The target was a DUF1905 domain-containing protein from Actinomycetota, and the sequence used may represent a single domain of it. The site consisted of strands and adjoining loops, where exposed aromatic side chains lay among charged, mostly basic residues. All structures and effects on binding described here were computed with a model, and none was measured.

Target sequence: MEHEFEFDAQLRLWDARKSDSWTFADLPTSVADEIADLAEGVARGFGSVRVEVTIGTSTWRTSIFPGATTYVLPVKAAVRRAQGVEAGDVARVRLGLVDV

Starting design, a helical minibinder of 92 residues: IKELKKELKKLQDEAKELVDIAGKIIRAAGGEIDDEDQQAAVVVAFFQNPRFWRELRRKSLKLYKEAKEVHRKIREKIARIKELEKLIKELQ

In the starting complex, binder helix 2 lay across target Trp14, Trp22, Phe24 and Phe65. Helix 3 met target Phe46, helix 4 reached the loop bearing target Trp14 and Asp15, and acidic binder residues paired with target Arg44, Arg50 and Lys76. Each mutant was made from, and compared with, the best design so far, termed the incumbent.

## Q38L and F47I

The helix 2 double mutant Q38L/F47I came out far behind in the prediction. Binder Gln38 had formed a hydrogen bond with target Thr62 and rested against Lys76, whereas binder Phe47 had no consistent target partner. The mutant could not be placed reliably on the target. Leucine cannot supply that hydrogen bond, but the two mutations were not tested separately, so either could have been responsible.

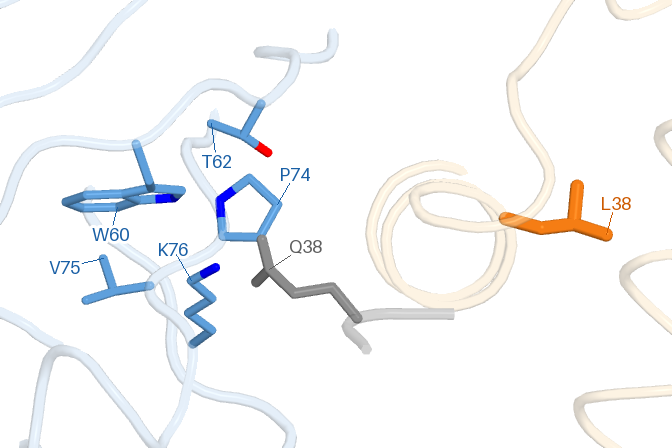
Q38L laid onto the earlier pose, with the old side chain in gray, the new one in orange and target residues, including Thr62 and Lys76, in blue. Dashes in these pictures mark polar contacts in a single prediction; the text counts only contacts that most of the models share.

## A40Y

Predicted affinity was essentially unchanged by A40Y in helix 2, and the mutation was not retained. Alanine had sat against target Trp22, which the tyrosine only grazed. The larger ring thus appeared to be tolerated without forming a useful aromatic contact.

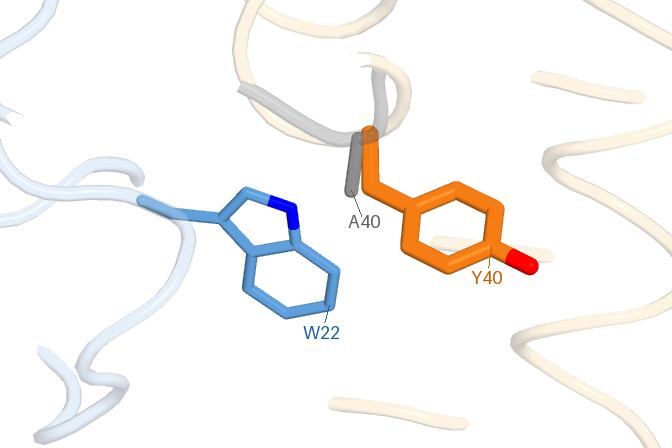
A40Y beside target Trp22.

## E55Q

E55Q, in helix 3, was strongly disfavored by the calculation. Both side chains lay against target Phe46, so the local contact did not explain the result. Elsewhere, binder Asp37 lost its salt bridge to target Lys76 and binder Ala45 left target Phe65, although other contacts formed. Removing the negative charge may have been costly near so basic a site.

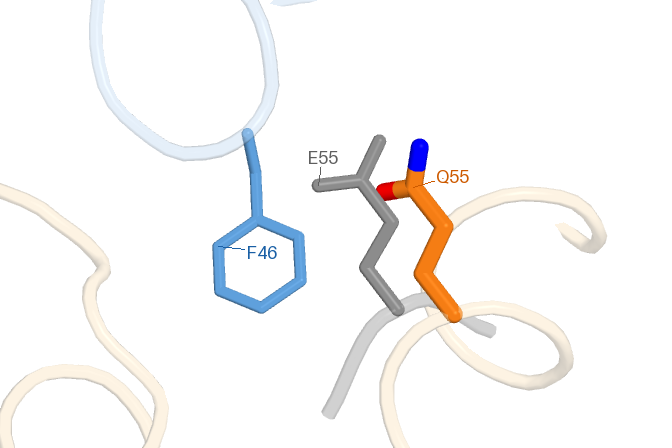
E55Q beside target Phe46.

## A45W

With A45W in helix 2, predicted affinity fell sharply. Alanine had touched target Phe65, while tryptophan also reached Trp14, Pro66 and Gly67 and hydrogen-bonded to the Pro66 backbone. However, the binder shifted, and its Asp34 and Asp37 lost their salt bridges to target Arg44 and Lys76. The indole was probably too bulky to fit without displacing the rest of the interface.

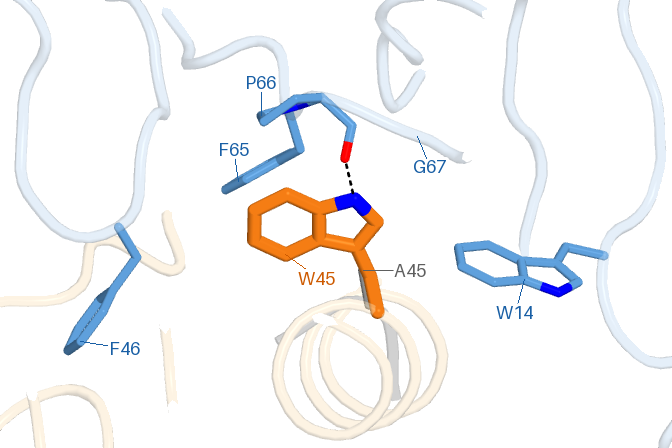
A45W with target Trp14, Phe65, Pro66 and Gly67, the old binder laid onto the new pose.

## D37E

The helix 2 mutant D37E was predicted to bind more weakly. Aspartate had formed a salt bridge with target Lys76, but glutamate merely brushed Ala78, and binder Asp34 also lost contacts with target Arg44 and Arg50. Since the charge was conserved, the extra methylene presumably left the carboxylate poorly positioned.

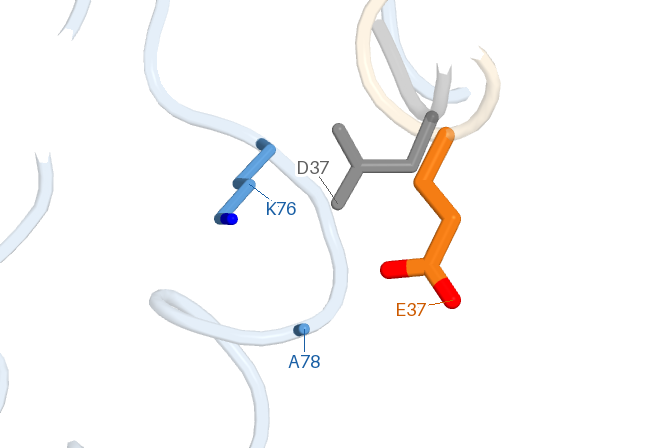
D37E with target Lys76 and Ala78.

## I74L

I74L, in helix 4, was markedly inferior by the score. Isoleucine had lain against target Trp14 and Trp22, whereas leucine made no persistent target contact. The binder moved and gave up salt bridges to target Arg44 and Lys76. As the two residues are isomers, side-chain shape seemed to matter more here than hydrophobicity alone.

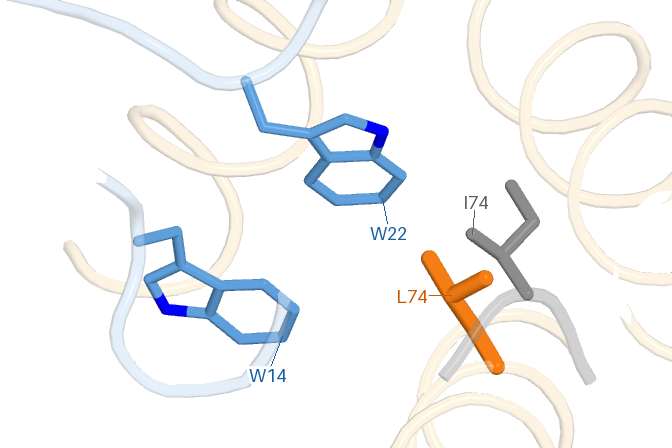
I74L with target Trp14 and Trp22.

## Q38Y and V44F

Together, Q38Y and V44F in helix 2 lowered predicted affinity greatly. Binder Tyr38 exchanged the hydrogen bond to target Thr62 for bonds to the backbone of Val75 and Lys76. Binder Phe44 kept valine's contacts with target Trp14 and Trp22 but not Phe24. The pose changed, breaking polar links to target Arg12 and the Lys76 side chain. Neither mutation could be blamed individually, and the starting design remained the incumbent.

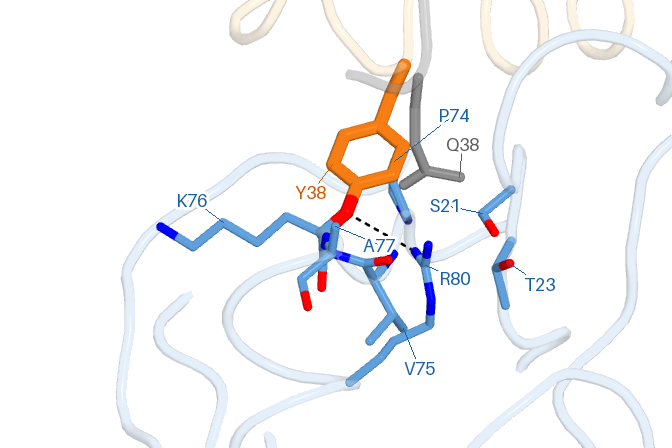
Q38Y near target Pro74, Val75 and Lys76, the old binder laid onto the new pose.

## F46S

F46S, in helix 2, came out ahead in the prediction and became the incumbent. The binder's phenylalanine had contacted target Phe46 and Phe65, while serine only skimmed Pro66. The binder settled into a different pose, bringing its Lys16 onto target Trp22 and its Val19 onto Trp14 and Trp22. Removing the ring may therefore have allowed helix 1 to engage the tryptophans. The salt bridges from binder Asp34 to target Arg44 and from binder Asp37 to target Lys76 were lost here too, so their loss did not by itself determine an outcome.

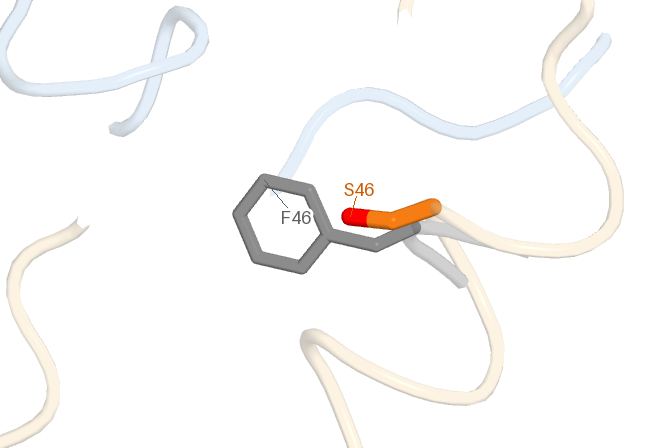
F46S with the old binder laid onto the new pose and no target residue close enough to be drawn.

## L56Y

Added to F46S, the helix 3 mutation L56Y was predicted to weaken binding considerably. Leucine and tyrosine both contacted target Phe46, but in the mutant binder Lys59 left that ring and binder Ala45 left target Val72. The larger, more polar side chain may have disturbed the fit around the target phenylalanine.

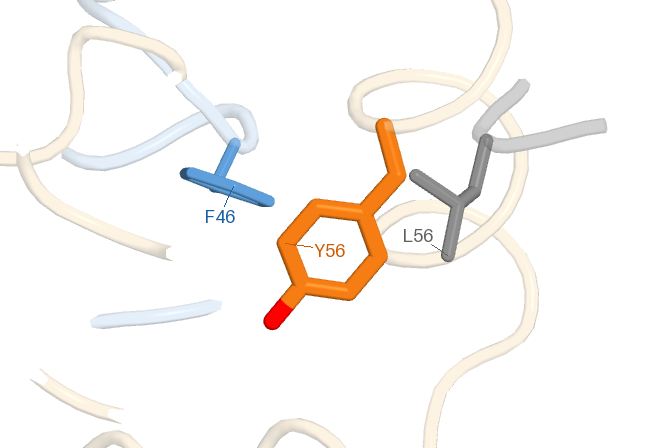
L56Y beside target Phe46.

## Q12H

The calculation heavily disfavored Q12H in helix 1. Glutamine had made only glancing contact with target Arg17 and Lys18, and histidine was similarly marginal at Asp15. Elsewhere, binder Lys82 lost its salt bridge to target Asp15, and binder Lys16 and Ala41 parted from target Trp22 and Phe65, respectively. The faint contacts at the mutated position did not account for so large a penalty.

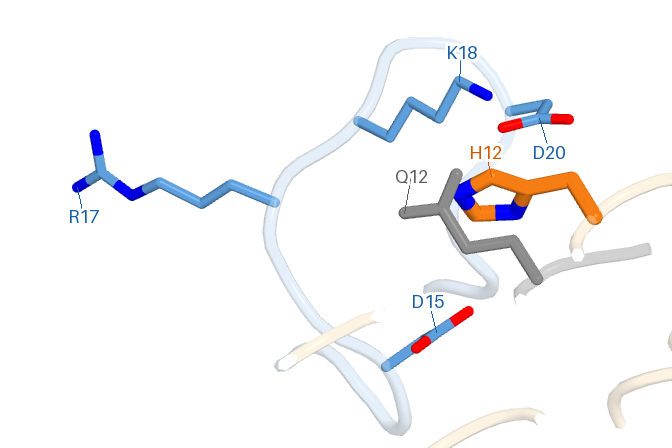
Q12H with target Asp15, Arg17, Lys18 and Asp20.

## I26L

I26L, also in helix 1, fell far behind the incumbent in the prediction. Isoleucine had rested on target Phe46, which leucine scarcely reached. The pose shifted, separating binder Lys16 from target Trp22 and binder Val19 from target Trp14. The β-branched side chain plausibly helped to seat the whole helix.

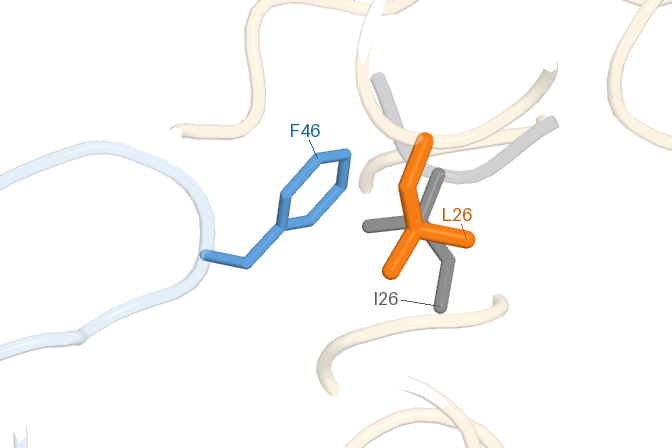
I26L beside target Phe46.

## K82M

Predicted affinity dropped steeply with K82M in helix 4. Lysine had lain alongside target Asp15 and formed a salt bridge with it, whereas methionine found no stable partner. Contacts with target Trp14, Trp22 and Phe65 were lost as well. Methionine offers a long, flexible chain without a charge, suggesting that the ion pair secured this part of the interface.

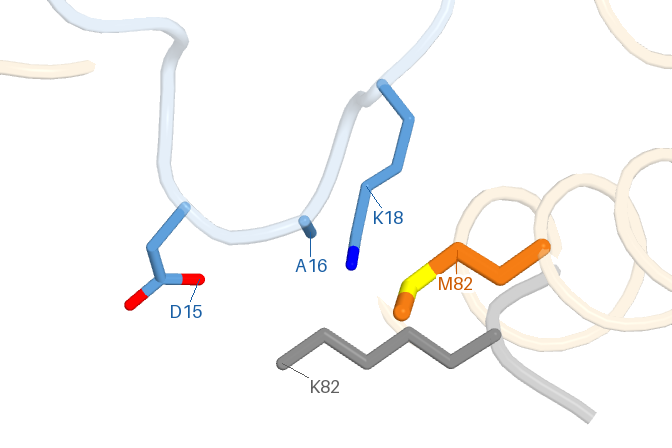
K82M with target Asp15, Ala16 and Lys18.

## I78T

The helix 4 mutant I78T was far inferior by the score, leaving F46S as the incumbent. Isoleucine had covered target Asp15 and Ala16, but threonine reached only Ala16, and binder Ile26 also lost its hold on target Phe46. The smaller, polar side chain probably presented too little nonpolar surface to the target loop.

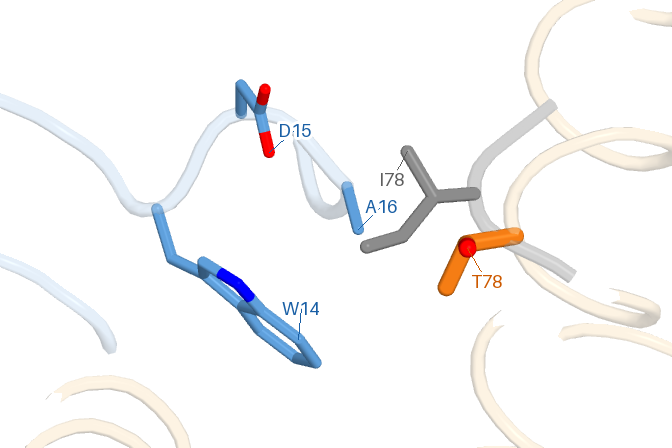
I78T with target Trp14, Asp15 and Ala16.

## V44Y

V44Y, in helix 2, was predicted to bind more tightly and was carried forward with F46S. Valine had contacted target Trp14 and Phe24. Tyrosine kept both, extended to Arg12 and Val72, and hydrogen-bonded to Arg12, while binder Gln48 gained contacts with target Gly67 and Ala68. A ring tipped with a hydroxyl appeared well suited to this hydrophobic patch bordered by arginine. The earlier V44F mutant did not isolate the hydroxyl's contribution, because it also carried Q38Y and lacked F46S.

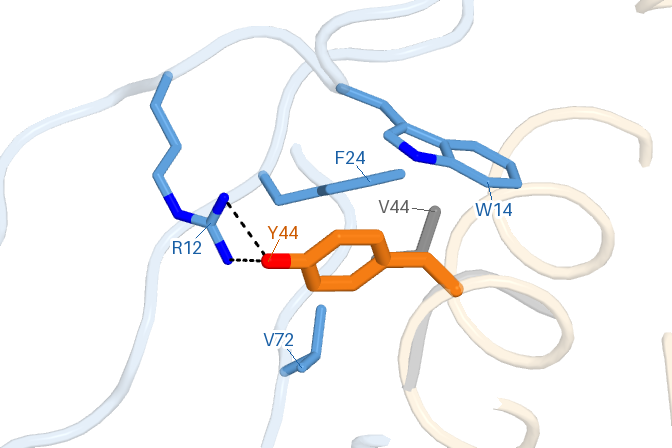
V44Y among target Arg12, Trp14, Phe24 and Val72.

## A15V and V42A

Predicted affinity rose when A15V in helix 1 was combined with V42A in helix 2, and both mutations entered the incumbent. Binder Val15 sat against target Trp22, which alanine had hardly reached, while binder Ala42 preserved the contact with target Phe65. Fuller coverage of the tryptophan was a plausible cause, but a better fit of the smaller residue at position 42 could also have contributed.

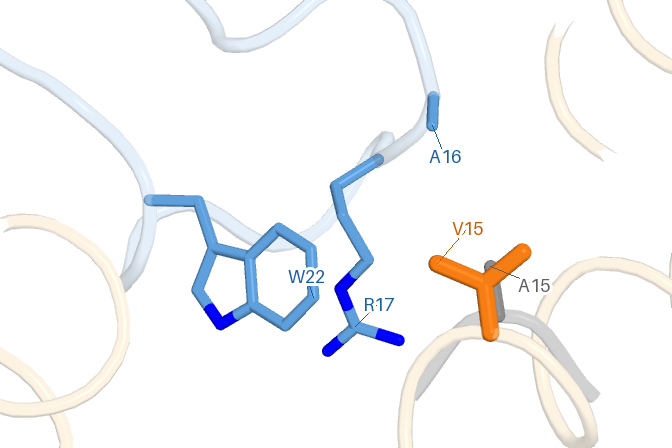
A15V with target Ala16, Arg17 and Trp22.

## Q12D

Q12D, in helix 1, came out about level with the incumbent in the prediction and was not kept. Glutamine had lightly touched target Ala16, Arg17 and Lys18, whereas aspartate formed a salt bridge with Arg17. Binder Gln48 meanwhile lost contacts with target Gly67 and Ala68, which may have offset any benefit from the ion pair.

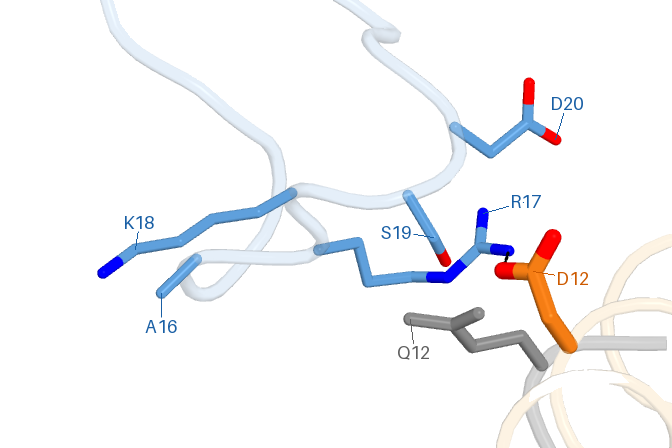
Q12D beside the target loop from Ala16 to Asp20.

## Q12E

The calculation neither favored nor disfavored Q12E, so the incumbent stood. Glutamate made only slight contact with target Arg17, remaining as peripheral as glutamine. Both acids were thus tolerated at this helix 1 position without evident gain, although histidine had been costly in an earlier background.

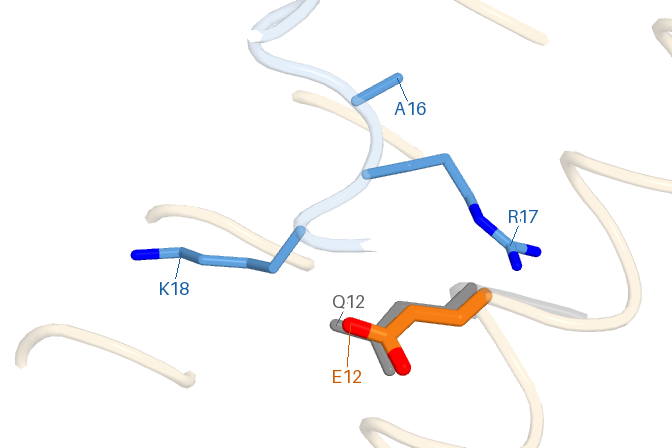
Q12E with target Ala16, Arg17 and Lys18.

## The resulting design and the target's preferences

The best design carried A15V, V42A, V44Y and F46S, and was predicted to bind far more tightly than the starting design, with a confidently modelled interface.

Its sequence was: IKELKKELKKLQDEVKELVDIAGKIIRAAGGEIDDEDQQAAAVYASFQNPRFWRELRRKSLKLYKEAKEVHRKIREKIARIKELEKLIKELQ

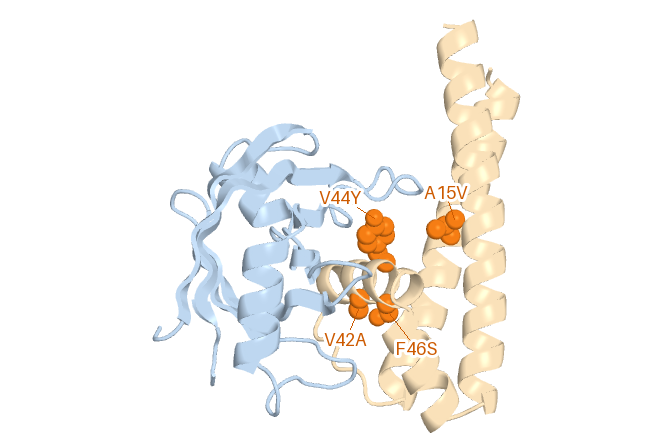
The final complex, with the target in pale blue, the binder in pale orange and the side chains that differ from the start as orange spheres.

The predictions favored a binder that covered the target's aromatic residues with closely fitting side chains. On helix 2, this meant tyrosine at position 44, facing target Arg12, Trp14, Phe24 and Val72, with small residues around it: alanine at 41, 42 and 45 against target Phe65, and serine at 46. Aliphatic residues carried the flanks, with binder Val15 and Val19 on target Trp22, binder Ile26 and Leu56 on target Phe46, and binder Ile78 on target Trp14 and Ala16. The favored design also paired its Lys82 with target Asp15, its Glu32 with target Arg44 and Arg50, its Asp34 with target Arg50, and its Gln38 with target Thr62.

The predictions disfavored bulky aromatics at binder positions 45, 46 and 56, histidine at 12, threonine at 78, and loss of charge at 55 or 82. They also argued against seemingly conservative exchanges, namely leucine for isoleucine at 26 or 74 and glutamate for aspartate at 37. Additional contacts at one residue were not sufficient in themselves, and were best judged alongside their effect on the rest of the modelled interface.